Designing an antibody Fv against citrate lyase acyl carrier protein

Target, bacterial citrate lyase acyl carrier protein (residues unprefixed): MEIYNKGIAGTLESSDAMITVEPNESGIELYVDSVVMNVYGRQIKELILKTLATLEVAKAKVTVIDKGALECTLKARLECAVYRSCDASRKNIPWENI

Starting Fv (heavy chain H: and light chain L:, each numbered sequentially): VH: QVQLQESGPGLVKPSETLSLTCTVSGFSVSIDEWHWVRQAPGKGLEWLGVIFLTIYTEYNTPFTSRLTISVDTSKNQFSLKLSSVTAADTAVYYCARGDDDDEYHWGQGTLVTVSS VL: EIVLTQSPDFQSVTPKEKVTITCRASQSIGSNLHWYQQKPDQSPKLLIKHASELLSGIPSRFSGSGSGTDFTLTINSLEAEDAATYYCQQYVDFPSTFGQGTKLEIK

Co-folded model of the target and the binder:
């Protein structure tokens, strides 16, 4: 998937995360600020990068501000931010699947 | 059975670029983490950087301006280039695979000497 | 950057003695610490992962403990083959860092 625009998902509330996805010239730039950084920092980064690879995103800037989100929440917020950054509405997505 | 083998010149002149390649057998270089670590003679281990899933690189802070790590998926290899070398860059260079348990699987190591 | 400080830098030990090596982190790292053994002209060999998990094939005389900032590698009843340099490594985040090493010699 190609990243064309800034996409944002999530909140800064407890047990949530705010994820921002932006265009990048080359590869992935990843910035993570997490309340559990000293325990799960690498695992959070690995989850983000594996999710981007599954979505076939090779170029993006990704900023994660994590307030203690579960892995499933982090993944869902990232997927949402990616879809918003791809301008998926312009690609005639079938509305019956929403 | 994963095997890693470092290759490259054993001698590099000061101010030139040190270039090493790690050939990977028994596992795809497109999966997991691929690291470079070095050890100066008589000194400890120094982590240099990583390439992860071919899309993400991160370098140790002192090396961010001089170090490039890259992947050649067609040859199942990953590489290190360190520019503007000095005698302080003389070391044994290891490549390593980081697996899902964050455990490193090390290559044999190759000595690179920086000398006129 | 997370700094790992090992103690001692060097220790000469008699076979069958108990040996304790410590690693102290400059900030809390949870249990995100590995212990390696390195013999001359060899690659590092992982002994203990996640502070306390002994790898398969590693002798049971090796054990690891600790969490947060203070970690210990223990060798109960040292054997001559344990003469090596031992390193701790943190992997909380990139960049990963290593302790400066502890060299054990037999005698």
């Amino acid at each position: 998937m190609e990243i064309y625009n800034k996409g944002i998902a999530g909140t800064l509330e407890s047990s949530d995360a705010m994820i921002t996805v932006e265009p990048n010239e080359s590869g992935i730039e990843l910035y993570v600020d997490s309340v559990v950084m000293n325990v799960y920092g690498r695992q959070i980064k690995e989850l983000i990068l594996k999710t981007l690879a599954t979505l076939e995103v090779a170029k993006a800037k990704v900023t994660v501000i994590d307030k203690g989100a579960l892995e499933c929440t982090l993944k869902a917020r990232l997927e949402c931010a990616v879809y918003r950054s791809c301008d998926a509405s312009r690609k005639n997505i079938p509305w019956e699947n929403i | 059975q994963v095997q890693l083998q470092e290759s490259g010149p054993g001698l590099v002149k000061p101010s030139e670029t040190l270039s090493l390649t790690c050939t990977v057998s028994g596992f795809s270089v497109s999966i997991d983490e691929w690291h470079w670590v070095r050890q100066a003679p008589g000194k400890g281990l120094e982590w240099l950087g990583v390439i992860f899933l071919t899309i993400y690189t991160e370098y140790n802070t002192p090396f961010t301006s001089r170090l490039t790590i890259s992947v050649d998926t067609s040859k199942n290899q990953f590489s290190l280039k360190l520019s503007s070398v000095t005698a302080a860059d003389t070391a044994v260079y290891y490549c390593a695979r980081g697996d899902d348990d964050d455990e490193y699987h090390w290559g044999q190591g190759t000595l690179v000497t920086v000398s006129s | 950057e997370i700094v790992l400080t090992q103690s001692p830098d060097f220790q000469s030990v008699t076979p069958k003695e108990k040996v304790t090596i410590t690693c102290r982190a400059s900030q809390s790292i949870g249990s995100n610490l590995h212990w390696y053994q390195q013999k001359p002209d060899q690659s590092p060999k992982l002994l203990i992962k996640h502070a306390s998990e002994l790898l398969s094939g590693i002798p049971s005389r090796f054990s690891g403990s600790g969490s947060g900032t203070d970690f210990t590698l223990t060798i109960n009843s040292l054997e001559a083959e344990d003469a090596a340099t031992y390193y701790c490594q943190q992997y909380v985040d990139f960049p990963s860092t290593f302790g400066q090493g502890t060299k054990l010699e037999i005698k």

All structures and changes in binding described here are computed predictions rather than measurements.

1. L:Val92 rests against Asn38 and shares a backbone hydrogen bond with Arg42, while L:Asp93 forms a salt bridge with Lys45. What does L:V92E/L:D93G do? Prediction: The pair is strongly disfavored, and the starting Fv remains the working design. The model finds no reliable binding arrangement. Losing the salt bridge, loosening the loop with glycine or charging position 92 could each contribute.

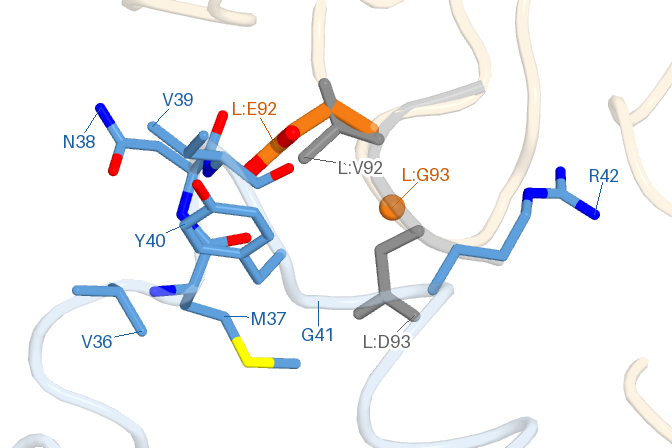
L:V92E/L:D93G overlaid on the earlier pose, with old side chains gray, new ones orange and target residues Val36 to Arg42 blue. These views use one predicted model apiece and draw its polar contacts as dashes; the discussion ignores those that don't recur across predictions.

2. L:Tyr91 has a backbone hydrogen bond to Arg42. What happens when L:Y91F removes its hydroxyl? Prediction: Computed affinity is about the same, and tyrosine stays. Phenylalanine only grazes Arg42, but the hydroxyl appears to contribute little.

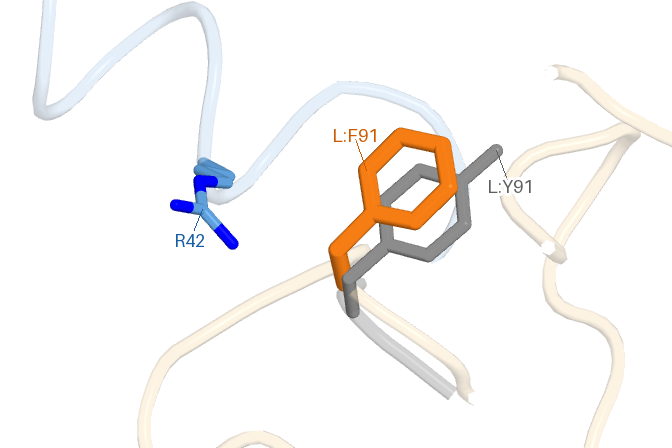
L:Y91F beside target Arg42.

3. H:Asp102 forms a salt bridge with Arg42 but lies near the similarly charged Glu46. How does H:D102W fare? Prediction: The calculation has no clear preference, so aspartate remains. Tryptophan lies against Arg42, Gln43 and Glu46 and hydrogen-bonds to Glu46. These gains, with less repulsion, may just offset the lost bridge.

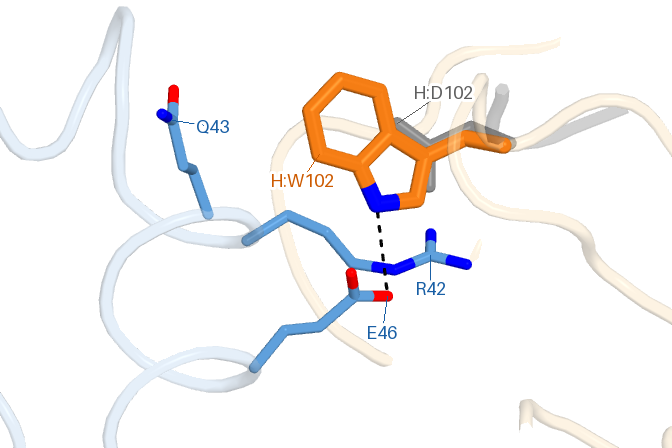
H:D102W with target Arg42, Gln43 and Glu46.

4. In CDR-H2, H:Phe52 contacts Glu46, Leu49 and Lys50 on a target helix. What follows from shrinking it with H:F52V? Prediction: Modelled affinity increases, and the mutation joins the working design. Valine keeps only the Leu49 contact. The ring may have crowded the helix, though the contacts alone do not explain the gain.

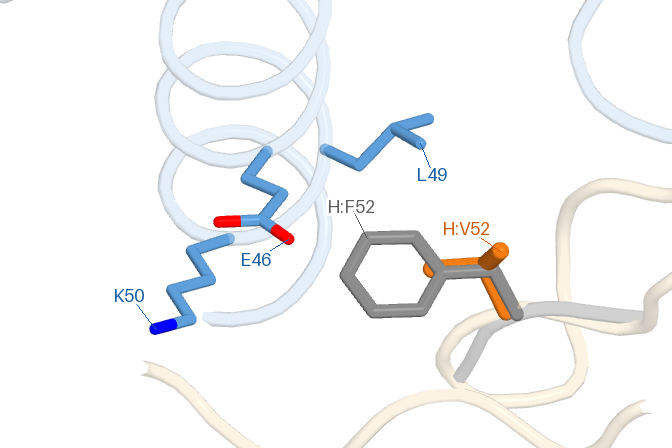
H:F52V with target Glu46, Leu49 and Lys50.

5. H:Leu53 leans on Leu49 and Lys50, and L:Asp93 pairs with Lys45. What if both become serine, in H:L53S/L:D93S? Prediction: The variant is far less likely to bind, by the model, and is dropped. It cannot be placed with confidence. Serine offers neither leucine's nonpolar surface nor aspartate's charge. Trial 1 also removes L:Asp93, suggesting that it matters, but neither trial isolates it.

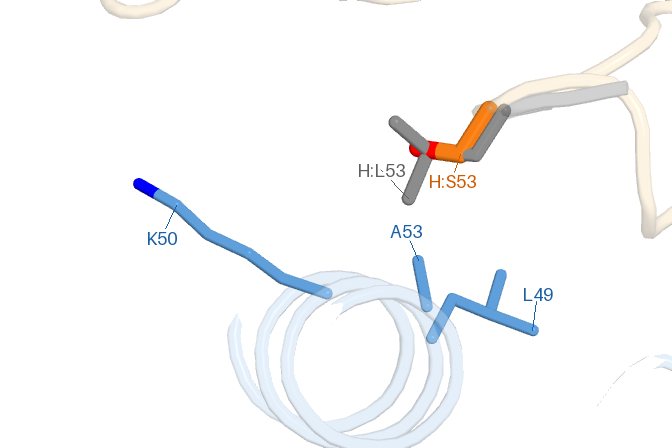
H:L53S with target Leu49, Lys50 and Ala53.

6. What if H:Leu53, still against Leu49 and Lys50, instead becomes aromatic through H:L53Y? Prediction: The calculation favors tyrosine, which is carried forward. It keeps both contacts and reaches Ala53, while H:Ile55 gains contact with Leu49 and Leu52. Broader coverage of the helix seems to outweigh the loss of a salt bridge between H:Asp100 and Lys50.

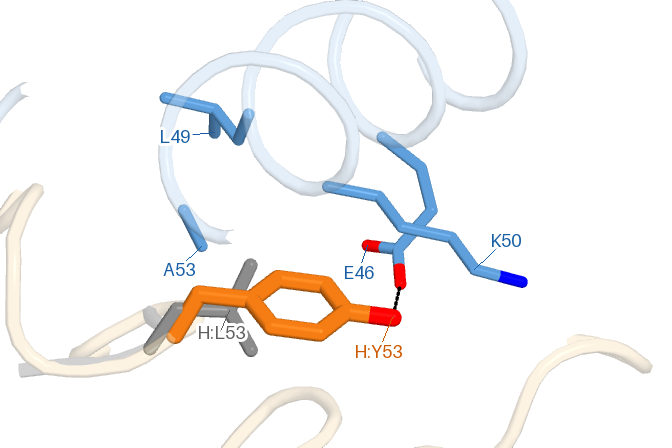
H:L53Y with target Glu46, Leu49, Lys50 and Ala53.

7. L:Val92 touches Asn38 and bonds to the Arg42 backbone. What is the effect of stiffening CDR-L3 with L:V92P? Prediction: Expected affinity decreases, so valine stays. Proline contacts Asn38 and Val39 and has backbone hydrogen bonds with Gly41 and Arg42, none of which accounts for the decline.

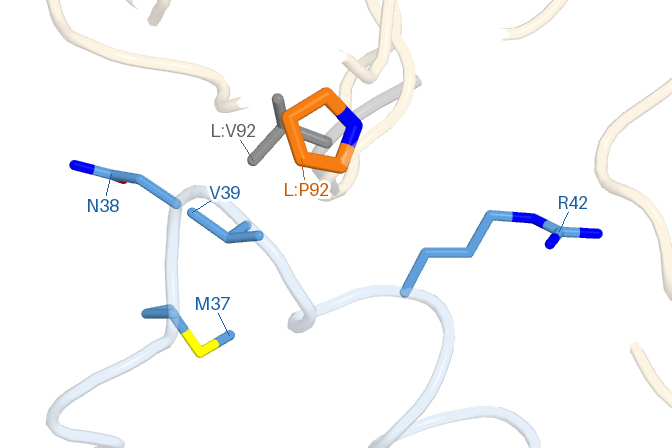
L:V92P with target Met37, Asn38, Val39 and Arg42.

8. H:Asp100 sits near another acid, Glu46. What comes of removing its side chain with H:D100G? Prediction: Modelled binding is essentially unchanged, and the mutation is not kept. Glycine makes no lasting contact; elsewhere L:Phe94 reaches Lys45, and H:Asp102 loses its packing against Arg42. The repulsion may be mild, or its relief offset by a looser loop.

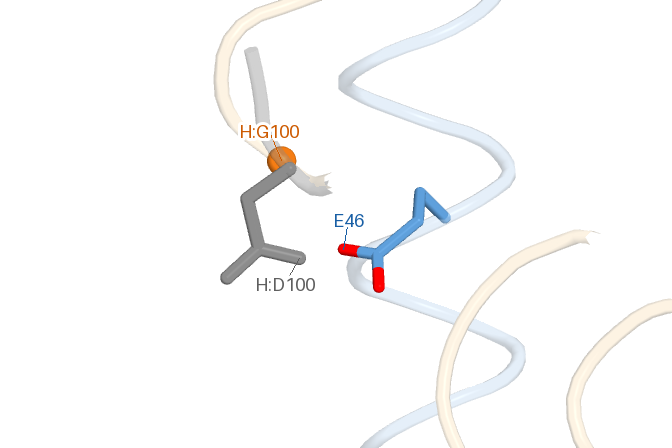
H:D100G near target Glu46.

9. H:Gly98 and L:Tyr91 only brush Arg42 in the working design. How does H:G98N/L:Y91D compare? Prediction: Binding is more likely, by the model, and both mutations are adopted. L:Asp91 lies against Arg42 with a salt bridge and a backbone hydrogen bond, while H:Asn98 remains marginal and H:Asp102 loses its packing there. The new charge pair is the likeliest cause, although neither mutation is tested alone.

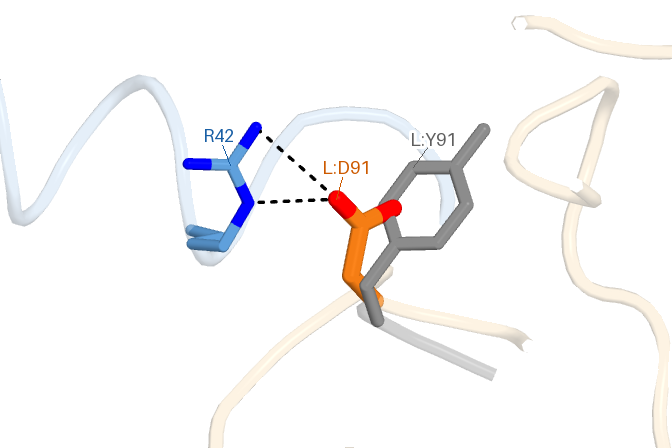
L:Y91D beside target Arg42.

10. In CDR-L1, L:Asn32 hydrogen-bonds to the Val39 backbone. What does swapping amide for acid, L:N32D, do? Prediction: The swap is disfavored and set aside. Aspartate holds no stable contact, probably because it cannot donate a hydrogen bond to a backbone carbonyl as asparagine can.

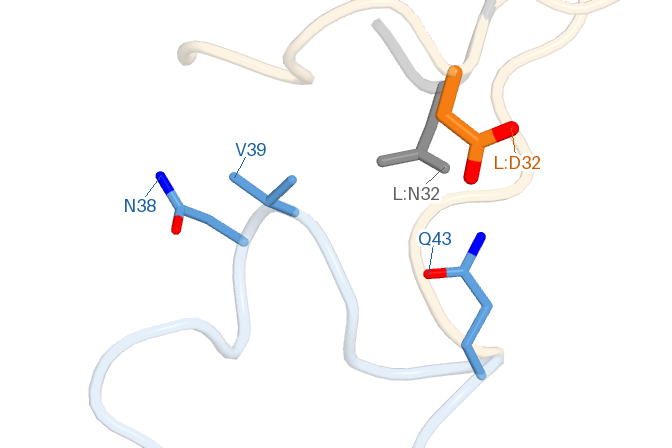
L:N32D with target Asn38, Val39 and Gln43.

11. L:Val92 now touches Asn38 and Val39 and bonds to the backbone of Gly41 and Arg42, while L:Phe94 rests on Arg42. What about L:V92Y/L:F94M? Prediction: Computed affinity decreases sharply, and neither is kept. Tyrosine hydrogen-bonds to Asn38 and the Met37 backbone but loses valine's backbone bonds, and methionine has no persistent contact. H:Ile55 and H:Tyr56 also lose contacts, suggesting that the whole Fv shifts.

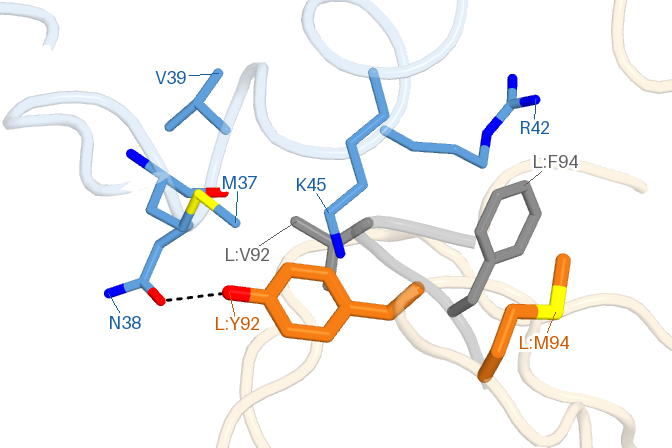
L:V92Y/L:F94M with target Met37, Asn38, Val39, Arg42 and Lys45.

12. H:Thr54 has no regular partner on the target, and L:Phe94 lies against Arg42. What results from H:T54A/L:F94W? Prediction: The pair is favored and enters the working design. Tryptophan spans Arg42, Lys45 and Leu49, alanine stays out of contact, and H:Ile55 loses its backbone bond to Ile28. The larger ring plausibly supplies the gain, though an indirect effect of alanine cannot be excluded.

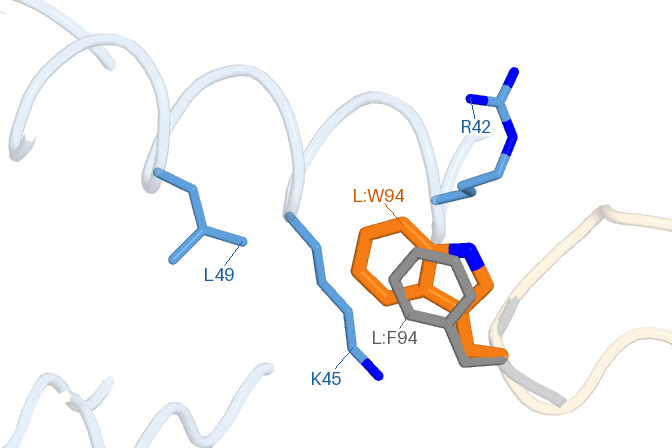
L:F94W with target Arg42, Lys45 and Leu49.

13. L:Leu55 does not engage the target, whereas L:Val92 meets Asn38, Val39, Gly41 and Arg42. How does L:L55I/L:V92P fare? Prediction: It is about as likely to bind, and the working design stands. Proline keeps the backbone bonds and Asn38 contact, L:Ser28 gains a backbone hydrogen bond to Asn38, and L:Trp94 loses Leu49. Given trial 7, proline's cost seems to depend on the surrounding sequence.

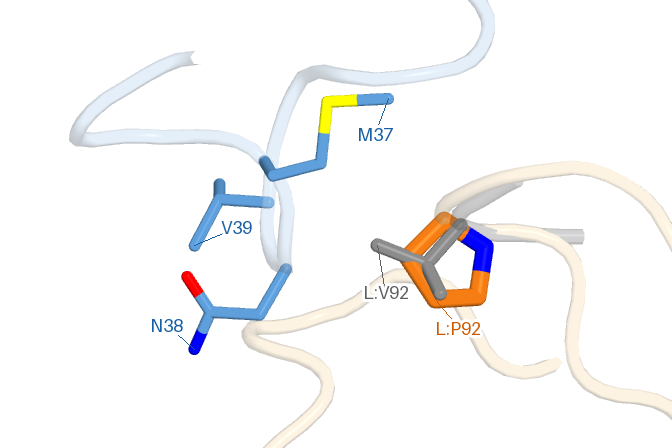
L:V92P with target Met37, Asn38 and Val39.

14. H:Tyr53 now hydrogen-bonds to Glu46 and covers Glu46, Leu49, Lys50 and Ala53. What does the larger ring of H:Y53W change? Prediction: Expected affinity holds level, so tyrosine remains. Tryptophan reproduces these contacts, suggesting that either aromatic hydrogen-bond donor suits the site.

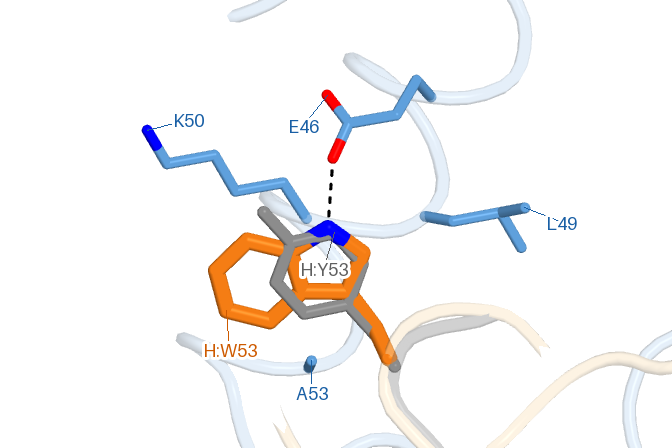
H:Y53W with target Glu46, Leu49, Lys50 and Ala53.

15. L:Ile29 just reaches Asn38. What happens when L:I29V shortens it? Prediction: The calculation is indifferent, and isoleucine stays. Valine touches Asn38 just as lightly, so the missing carbon probably does little at the interface.

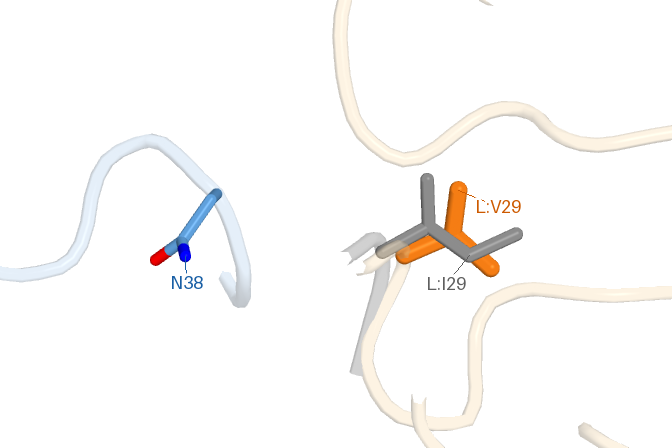
L:I29V near target Asn38.

16. L:Asn32 hydrogen-bonds to Gln43 and the Val39 backbone, while L:Val92 contacts Asn38 and Val39 and bonds to Gly41 and Arg42. What if both become leucine, in L:N32L/L:V92L? Prediction: The model makes binding less likely, and the pair is dropped. L:Leu32 only skims its former partners, and L:Leu92 keeps its packing but loses the Gly41 bond. The missing amide is a plausible cause, as in trial 10, though either mutation could contribute.

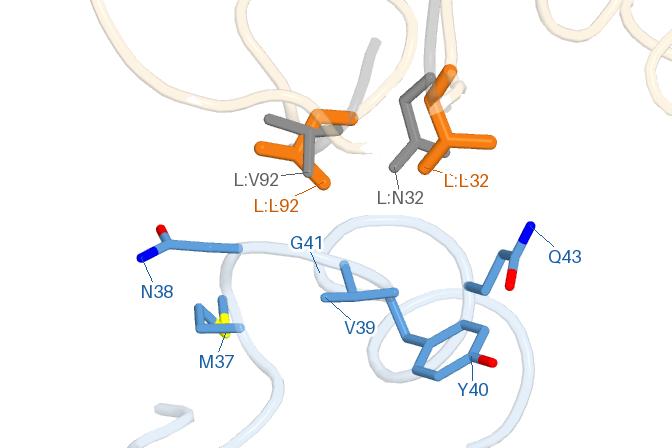
L:N32L/L:V92L with target Met37 to Gly41 and Gln43.

17. H:Glu33 lies against Arg42 in a salt bridge, and H:Asn98 hardly meets that arginine. What does H:E33F/H:N98E do? Prediction: The calculation strongly disfavors it, leaving the working design unchanged. H:Glu98 now pairs with Arg42 and H:Phe33 sits against Glu46, but H:Tyr53 loses its packing with Glu46, and H:Ile55 with Leu49. The relocated acid may be a poor substitute, or the new ring may disturb the fit along the helix.

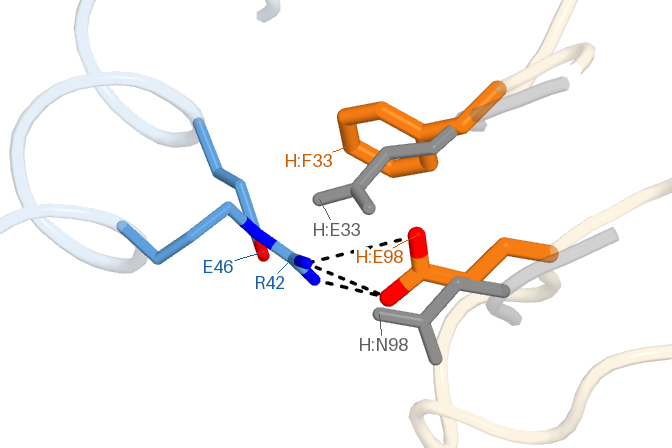
H:E33F/H:N98E with target Arg42 and Glu46.

18. H:Tyr104 makes only glancing contact with Arg42. What follows from H:Y104P? Prediction: Computed affinity is much the same, and tyrosine is retained. Proline makes no sustained contact, H:Asp100 replaces H:Asp102 in pairing with Arg42, and L:Asn32 loses its Gln43 bond. The CDR-H3 acids may be able to stand in for each other.

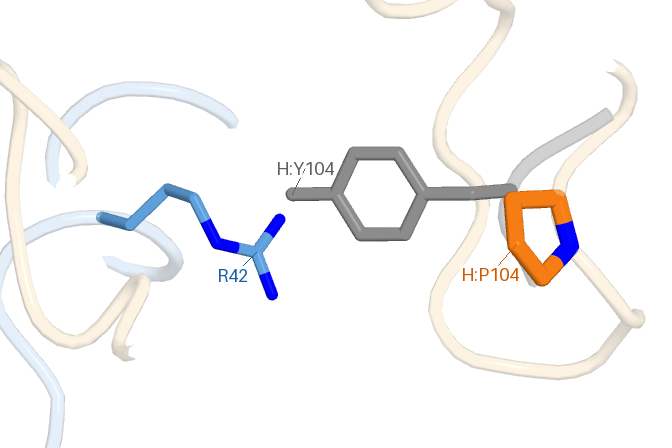
H:Y104P near target Arg42.

The best design overall emerges from trial 12 and carries H:F52V/H:L53Y/H:T54A/H:G98N/L:Y91D/L:F94W. By the model, it is far more likely to bind than the starting Fv.

Final sequence: VH: QVQLQESGPGLVKPSETLSLTCTVSGFSVSIDEWHWVRQAPGKGLEWLGVIVYAIYTEYNTPFTSRLTISVDTSKNQFSLKLSSVTAADTAVYYCARNDDDDEYHWGQGTLVTVSS VL: EIVLTQSPDFQSVTPKEKVTITCRASQSIGSNLHWYQQKPDQSPKLLIKHASELLSGIPSRFSGSGSGTDFTLTINSLEAEDAATYYCQQDVDWPSTFGQGTKLEIK

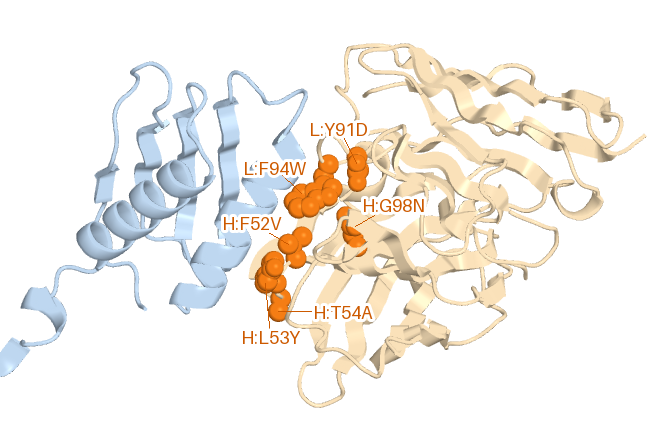
The final complex, with the target pale blue, the binder pale orange and mutated side chains as orange spheres.

Against this target, the predictions favor acids around Arg42, supplied by H:Glu33, L:Asp91 and, less critically, H:Asp102, and at Lys45, supplied by H:Glu58 and L:Asp93. Along the helix around Leu49, they favor a compact valine at H:52 beside tyrosine or tryptophan at H:53, and probably a broad aromatic at L:94. H:Ile55 and H:Tyr56 extend this nonpolar contact to Ile28. Near Val39, they favor the amide of L:Asn32 and a valine at L:92, whose backbone bonds to Gly41 and Arg42.

The calculation disfavors aspartate at L:32 and finds no benefit in proline at L:92. Its largest losses come from paired mutations that remove H:Glu33 or L:Asp93, or that enlarge L:92 while taking the ring from L:94, so these changes are best avoided even though their individual costs are unknown.